# Recognition of a polyketide cyclase surface by a minibinder

The surface covered in this case belongs to a polyketide cyclase from an Acidobacteriota bacterium. It consists of a helical stretch rich in nonpolar side chains, together with neighbouring loops, and it includes positively charged arginines. All structures and outcomes here are computed, not measured: each effect comes from comparing predicted complexes.

Target sequence, possibly one domain of the protein: MGKDGVERVSITIDAPIDVVWSVFTDVERWPTWASSFTSVELIDGPMRFGAKARIRQPRLPTLVWEVTKWSPGHSWTWTATSPGARTEASHVLTRSGEGTLAEQSITSSGPLGRVAAFLWRSVTRRYLAIEAAGLKQQSERVAATSRVAAAVKAS

Starting binder, 74 residues: LLALLADPDSPEGRRIFAQLVYFYSVYVEGKPPPGVPLPGRPMTPAEILEVLEDVDDDEDMQEFKEATRRRIAQ

This is the structural model for those sequences.
């Protein structure tokens, strides 16, 4: 399924969608729960349509990603460009019973983008898996903490 | 050649990608060659095409492959 220049991952998270959204869109905290990130720095505004983030990852070039699609509470896409390449990263949350289905995809276009996607496909898949697992663990930790705090307050 | 790309996130993988960027810039886009020499030996057009043949096609990739094939024929 990576032959079309797309790498994707999905994971079911035992946390409400609003908790997952809050964790996922707090992008500067990603390195604290996903080791595939060295740093994420918002350089233009809070997360919104048109927001920009500088992202450093091990073994990958530092890129600036611009939010080119923004659907609050549900999804966003941000895009990085470089010579001969355009890469889109899509982030979609869907309710799944009492939990959340999180889907991420990386789509590469342009001739050098397609070459890079092919050559680095194993790293890309590994990083997506780390990110998905980290998002799950962090979101479930936040949700569990909120339930404990609520229970203590009610007693 | 492809065995040398077994770890493309390695220094060797990065060098090969830099050579692909150089080739694409010079022979597909028609830009002047960089003033800094490529690290390692230059790849031949045949070696370039070998890497490209494993990459999924789209219109831009087909154009890249066609330009590379023309270079081999010269």
């Amino acid at each position: 399924m990576g032959k079309d220049g797309v790498e994707r991952v999905s994971i079911t998270i035992d946390a409400p969608i609003d908790v997952v959204w809050s964790v996922f869109t707090d992008v500067e905290r990603w390195p604290t729960w996903a080791s595939s990130f060295t740093s994420v720095e918002l350089i233009d505004g809070p997360m919104r349509f048109g927001a920009k983030a500088r992202i450093r990852q091990p073994r990958l070039p530092t890129l600036v990603w611009e939010v080119t699609k923004w659907s609050p509470g549900h999804s966003w896409t941000w895009t990085a460009t470089s010579p001969g390449a355009r890469t889109e990263a899509s982030h979609v949350l869907t309710r799944s019973g009492e939990g959340t289905l999180a889907e991420q995809s990386i789509t590469s276009s342009g001739p050098l983008g397609r070459v890079a996607a092919f050559l680095w496909r194993s790293v890309t898949r590994r990083y997506l898996a780390i990110e998905a697992a980290g998002l799950k663990q962090q979101s479930e930790r936040v949700a569990a903490t909120s339930r404990v705090a609520a229970a203590v307050k009610a007693s | 050649l492809l065995a040398l790309l077994a770890d493309p996130d390695s220094p060797e993988g990065r060098r090969i990608f830099a050579q692909l960027v150089y080739f694409y810039s010079v022979y597909v886009e028609g830009k002047p060659p960089p003033g800094v020499p490529l690290p390692g030996r230059p790849m031949t057009p045949a070696e370039i095409l070998e890497v490209l043949e494993d990459v999924d096609d789209d219109e831009d990739m087909q154009e890249f492959k066609e330009a590379t094939r023309r270079r081999i024929a010269q």

The starting binder has no reliably predicted placement on the target. Each variant is made from, and compared with, the best design so far, called the incumbent.

## L52V and F64W

Together, L52V and F64W make predicted binding weaker. The first shortens an aliphatic side chain in binder helix 2, and the second enlarges an aromatic ring in helix 3. Neither design is placed reliably, so the loss cannot be traced to a contact or to either mutation. Both are dropped.

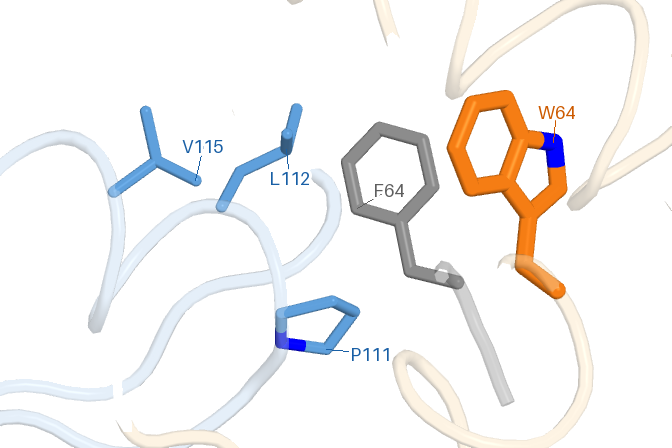
F64W near target Pro111, Leu112 and Val115, with the old side chain gray, the new one orange and target residues blue. Throughout, dashed lines are the polar contacts of just the one model drawn; the discussion ignores those that don't recur across predictions.

## Y24A

Variant Y24A is predicted to be affinity-lowering. It cuts a phenolic side chain in binder helix 1 down to a methyl group. Lost packing surface is a possible cause, but the binding mode is uncertain both before and after. Tyr24 stays.

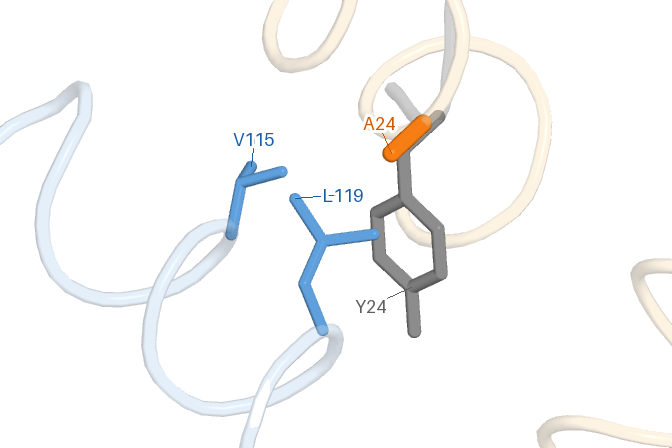
Y24A with target Val115 and Leu119, the old binder laid onto the new pose.

## F17L

The F17L substitution is roughly neutral for predicted affinity. Leucine keeps this helix 1 position hydrophobic while removing its ring. With neither design docked convincingly, the tie says little about which shape fits, and Phe17 is retained.

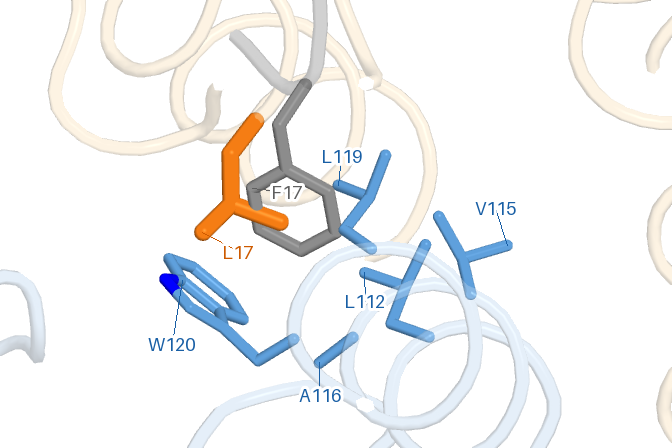
F17L with target Leu112, Val115, Ala116, Leu119 and Trp120.

## V21G and V55F

After V21G and V55F, the modelled interface is plausibly more stable. The binder now has a credible placement. Its Phe55, in a loop, lies against target Arg114, Val115 and Phe118, while Gly21 in helix 1 only grazes target Leu112.

A phenyl ring suits such a site, since it can cover nonpolar groups and the aliphatic stem of an arginine. Removing the Val21 side chain may also let helix 1 approach more closely. The contributions cannot be separated, and both mutations enter the incumbent.

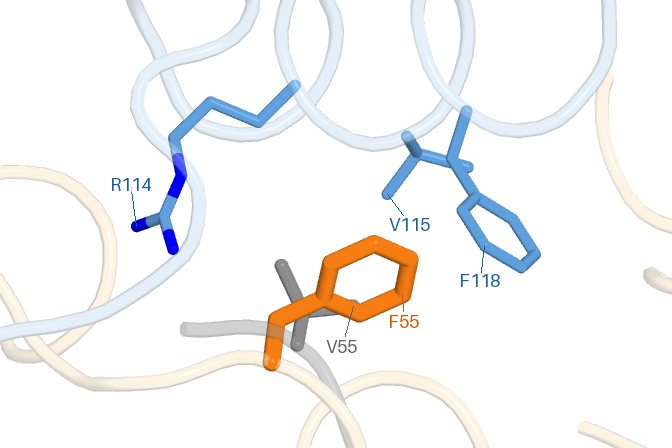
V55F with target Arg114, Val115 and Phe118, the old binder laid onto the new pose.

## D60E

Against the incumbent, the D60E variant is predicted to bind tighter. Asp60, in binder helix 3, rests against target Pro111. Glutamate keeps that contact and adds a salt bridge to target Arg86, presumably because its extra methylene extends the carboxylate's reach. Although binder Leu5 loses contact with target Phe118, D60E is carried forward.

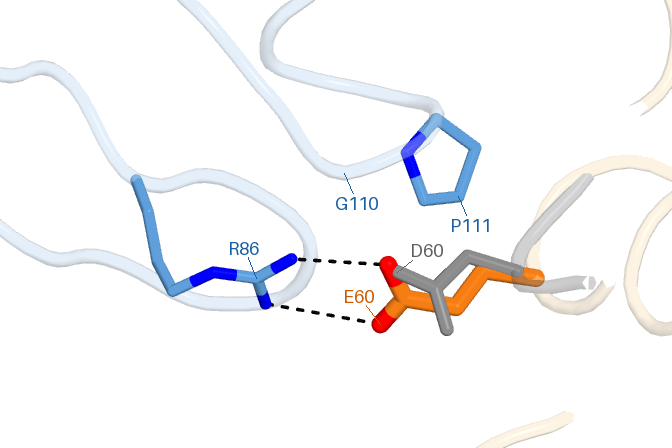
D60E with target Arg86, Gly110 and Pro111.

## M43L

M43L leaves predicted binding about the same. Neither side chain at this binder loop position touches the target consistently. Elsewhere, binder Leu20 gains contact with target Leu112 and binder Phe17 loses target Leu119, changes that may offset each other. Met43 stays.

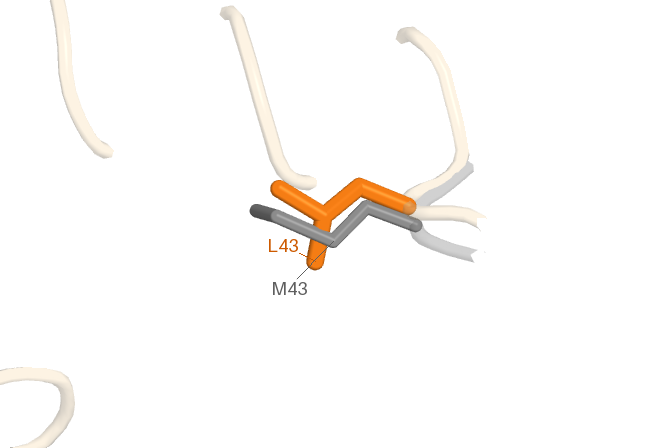
M43L, the old binder laid onto the new pose, with no target residue close enough to draw.

## Y24Q

Variant Y24Q is predicted to be strongly affinity-lowering. In the incumbent, binder Tyr24 lies against target Gly84, Pro111 and Leu112, and with glutamine the complex is no longer reliably placed. A flexible polar amide is probably a poor replacement for a broad ring on this largely nonpolar patch. The mutation is discarded.

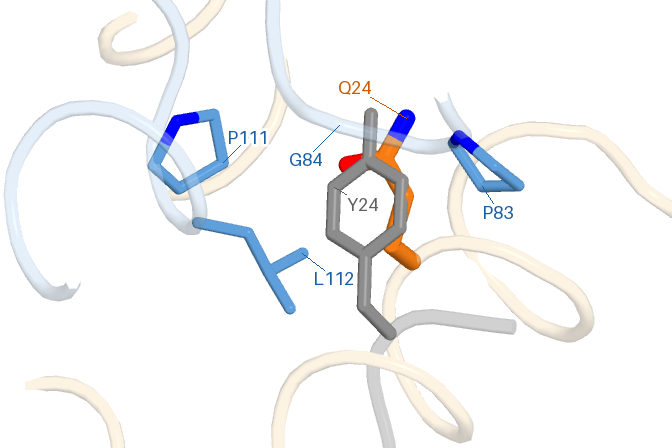
Y24Q with target Pro83, Gly84, Pro111 and Leu112.

## L4A

The L4A substitution is essentially neutral for predicted affinity. Position 4 sits in a loop near the binder's N terminus, where neither residue makes a lasting target contact. Its bulk therefore seems to matter little, and the incumbent is unchanged.

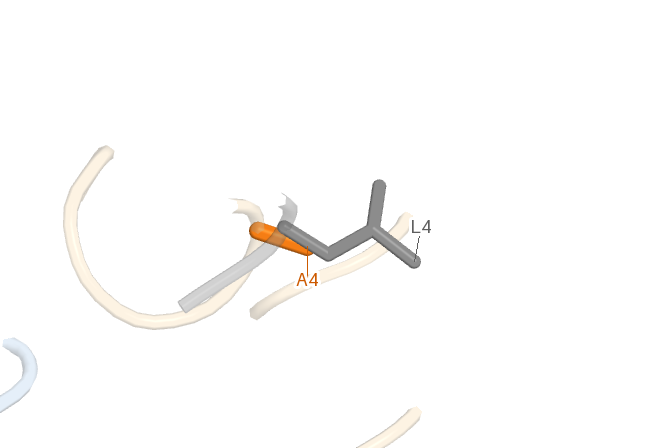
L4A, with no target residue close enough to draw.

## D56L and M61Q

With D56L and M61Q, the modelled interface is plausibly much less stable. In the incumbent, binder loop residue Asp56 has a backbone hydrogen bond to target Arg114, and Met61 in helix 3 touches target Pro111. The variant has no dependable binding mode.

Leucine could disturb the loop's shape and removes a negative charge near an arginine, while glutamine makes a nonpolar contact polar. Either or both could be responsible, and neither is kept.

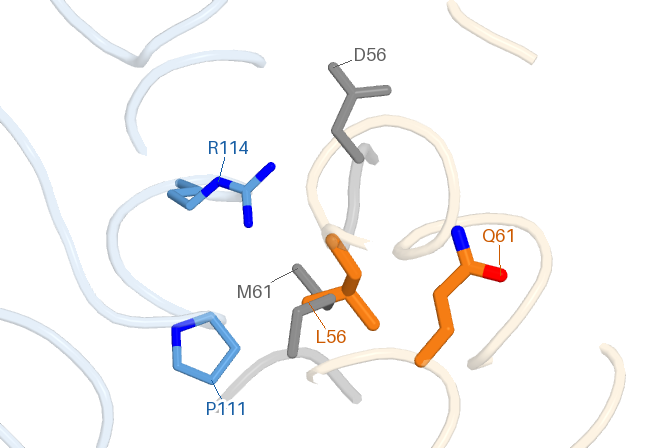
D56L and M61Q with target Pro111 and Arg114, the variant laid onto the earlier design's pose.

## L20F

Compared with the incumbent, L20F is expected to bind more weakly. Leu20, in binder helix 1, nestles against target Val115. Phenylalanine gives up that contact and merely brushes target Leu112, which suggests that the larger, flat ring fits poorly. Leu20 is retained.

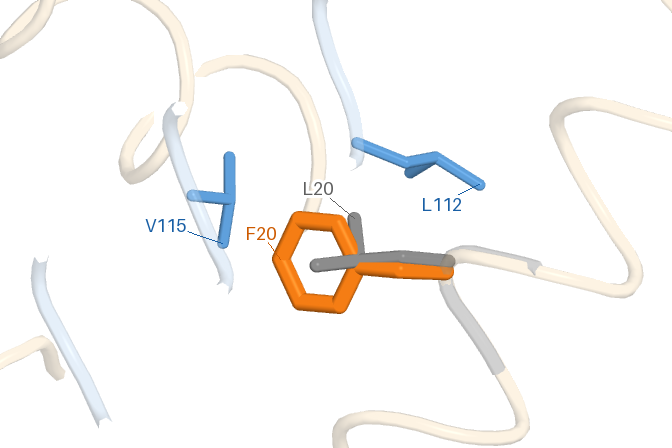
L20F with target Leu112 and Val115.

## Y24L

Y24L makes predicted binding much weaker. Leucine keeps target Gly84 and Leu112 but trades Pro111 for Pro83. Other contacts shift too: binder Leu20, Leu52 and Asp58 gain target Leu112, Pro111 and Ser109, respectively, while binder Pro8 loses target Leu119.

These additions do not rescue the variant, and Tyr24 stays. Since alanine, glutamine and leucine all fall short, the site appears to need tyrosine's ring or reach, beyond simple hydrophobicity.

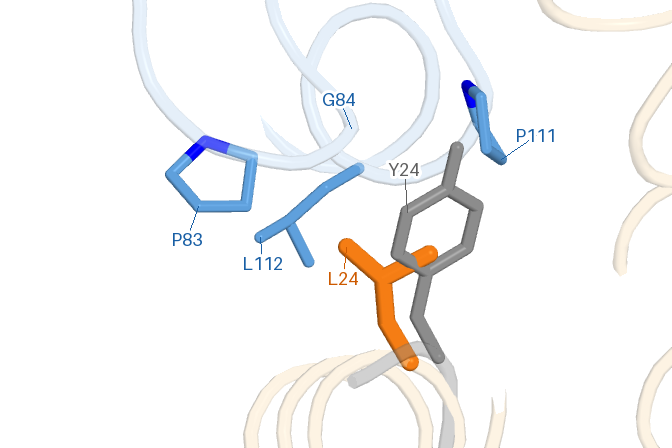
Y24L with target Pro83, Gly84, Pro111 and Leu112.

## Y27L

Variant Y27L is predicted to be affinity-enhancing. Neither tyrosine nor leucine at this position in binder helix 1 touches the target steadily, so contacts do not explain the gain. Leucine's high helix propensity might help support the nearby binding residues. Y27L joins the incumbent.

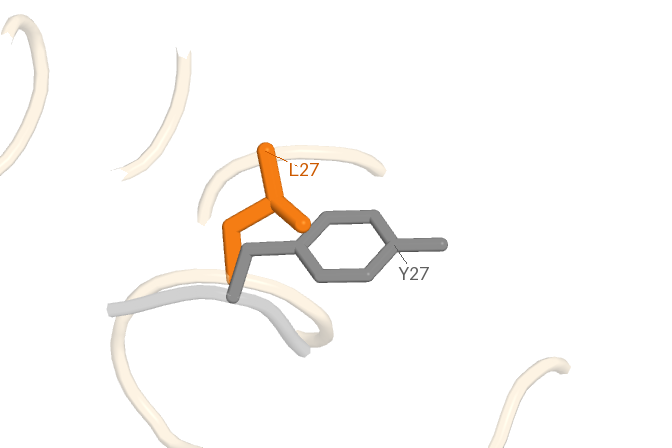
Y27L, with no target residue close enough to draw.

## E29D

The E29D substitution sharply reduces predicted affinity for the target. Glu29, in binder helix 1, makes a marginal contact with target Pro83 that aspartate does not sustain. Binder Leu20 and Phe64 gain target Leu112, but binder Leu2 and Pro8 lose target Phe118 and Leu119, respectively. The hydrogen bond from binder Asp9 to target Trp120 also disappears.

Aspartate is less comfortable in helices than glutamate, so a local distortion may spread across the interface. Glu29 is retained.

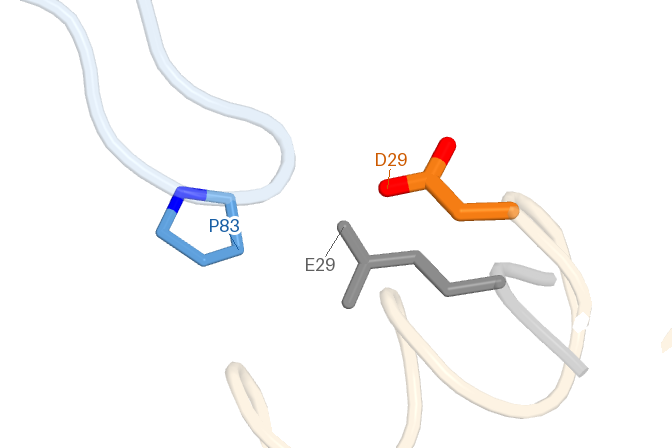
E29D with target Pro83.

## D9N

After D9N, the modelled interface is plausibly far less stable. Asp9, in a binder loop, lies against target Arg59, forms a salt bridge with it and hydrogen-bonds to target Trp120. Asparagine preserves the packing and the hydrogen bond but cannot form the ion pair. Binder Leu2 also loses target Phe118, while binder Leu20 gains target Leu112.

Because the two side chains are nearly the same size, the missing charge is the likeliest cause. Asp9 stays.

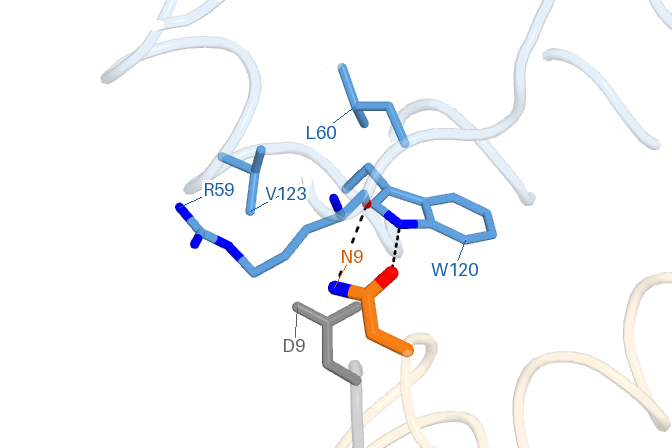
D9N with target Arg59, Leu60, Trp120 and Val123.

## L20V

Set against the incumbent, L20V is predicted to bind more weakly. The shorter, β-branched valine loses target Val115 and only skims Leu112, and binder Tyr24 parts from target Pro83. A smaller side chain apparently fits no better than a larger one, and the mutation is dropped.

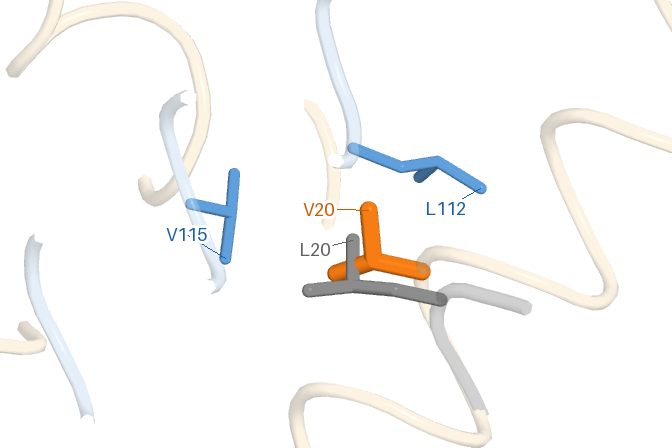
L20V with target Leu112 and Val115.

## L20M

L20M makes predicted binding weaker. Methionine settles against target Leu112 in place of Val115. Binder Phe64 also gains Leu112, but binder Tyr24 loses it, and the Asp9 hydrogen bond to target Trp120 is gone.

Phenylalanine, valine and methionine all forfeit Val115, suggesting that leucine's particular length and branching match this spot. Leu20 remains.

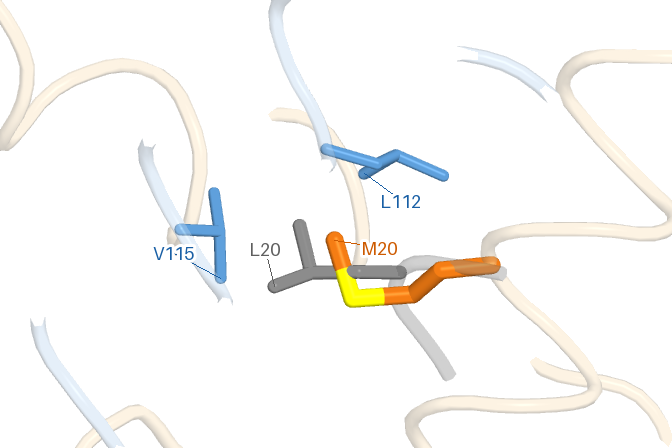
L20M with target Leu112 and Val115.

## F55Y

Variant F55Y is predicted to be severely affinity-lowering. Binder Phe55 covers target Arg114, Val115 and Phe118, yet adding a hydroxyl leaves the complex without a reliable placement. The extra group may crowd the site or be buried without a hydrogen-bonding partner. Phe55 is kept.

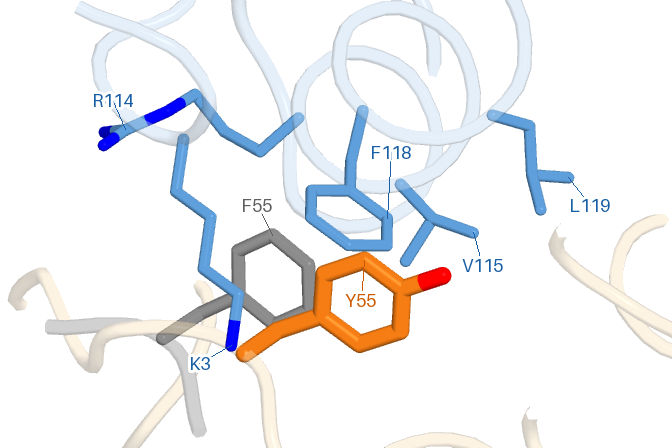
F55Y with target Lys3, Arg114, Val115, Phe118 and Leu119.

## F55W

The F55W substitution greatly reduces predicted affinity for the target. Tryptophan still touches target Arg114, Val115 and Phe118, and binder Leu20 gains target Leu112. However, binder Leu2 loses target Phe118, and the hydrogen bonds from binder Asp9 to target Trp120 and from binder Asp56 to target Arg114 both vanish.

Taken with tyrosine, this suggests that the site has little room for anything larger or more polar than phenylalanine. The incumbent stands.

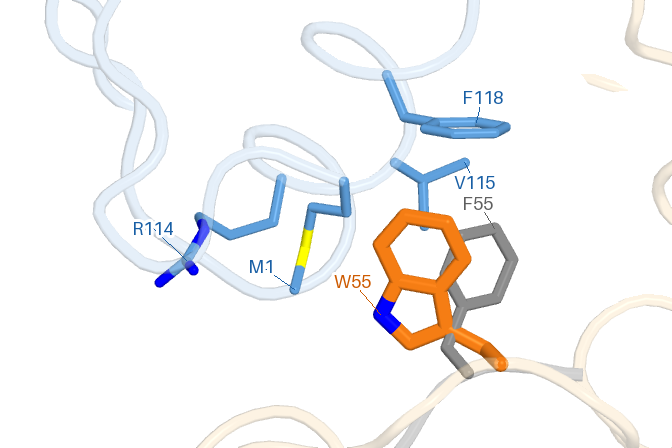
F55W with target Met1, Arg114, Val115 and Phe118, the old binder laid onto the new pose.

## D54T

With D54T, the modelled interface is plausibly less stable. Neither residue at this position in binder helix 2 holds a target contact, so the cause is unclear. Losing a charge or adding β-branching might unsettle the adjacent Phe55 loop. Asp54 stays.

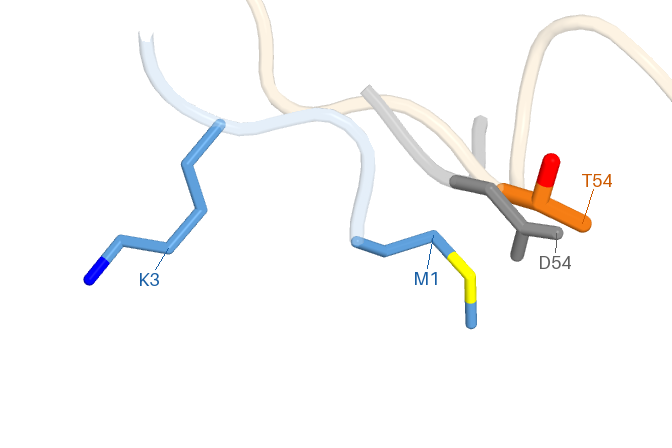
D54T with target Met1 and Lys3.

## The resulting design

The best design overall carries V21G, Y27L, V55F and D60E. It is predicted to bind far better than the start, and its interface is modelled with confidence.

Final sequence: LLALLADPDSPEGRRIFAQLGYFYSVLVEGKPPPGVPLPGRPMTPAEILEVLEDFDDDEEMQEFKEATRRRIAQ

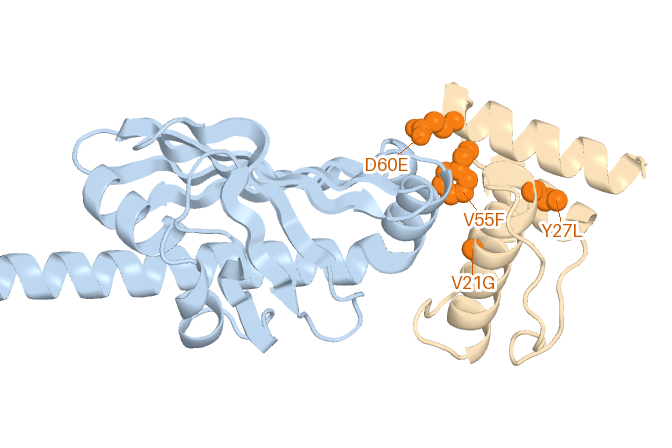
The whole final complex, with the target pale blue, the binder pale orange and side chains that differ from the start as orange spheres.

## What this target wants from a binder

The predictions favor closely fitted nonpolar side chains along the target helix. Binder Phe55 covers Arg114, Val115 and Phe118, Leu20 meets Val115, and Tyr24 spans Pro83, Gly84 and Leu112. Every replacement tried for these residues fares worse. Binder Phe17 lies across Leu112, Val115, Ala116, Leu119 and Trp120, although its need for a ring is untested in a reliably placed complex. Binder Leu2 and Pro8 extend the coverage over Phe118, Leu119 and Trp120, while Met61 and Phe64 rest on Pro111.

Around this core, the predictions favor acidic residues facing the target's arginines. Binder Asp9 pairs with Arg59 and hydrogen-bonds to Trp120. Target Arg114 has a salt bridge with binder Asp58 and a backbone hydrogen bond with binder Asp56. Glutamate is preferred to aspartate at binder position 60, though in the final model it only touches Pro111, so its bridge to Arg86 may not be a lasting feature.

The changes to avoid, on these predictions, are neutralizing Asp9, enlarging Phe55, reshaping Leu20, removing the ring of Tyr24, and replacing Asp56 and Met61 together. Binder positions with little or no target contact also deserve care: Leu27, Glu29 and Asp54 are each favored over the alternative compared, possibly because they help hold the binding residues in place.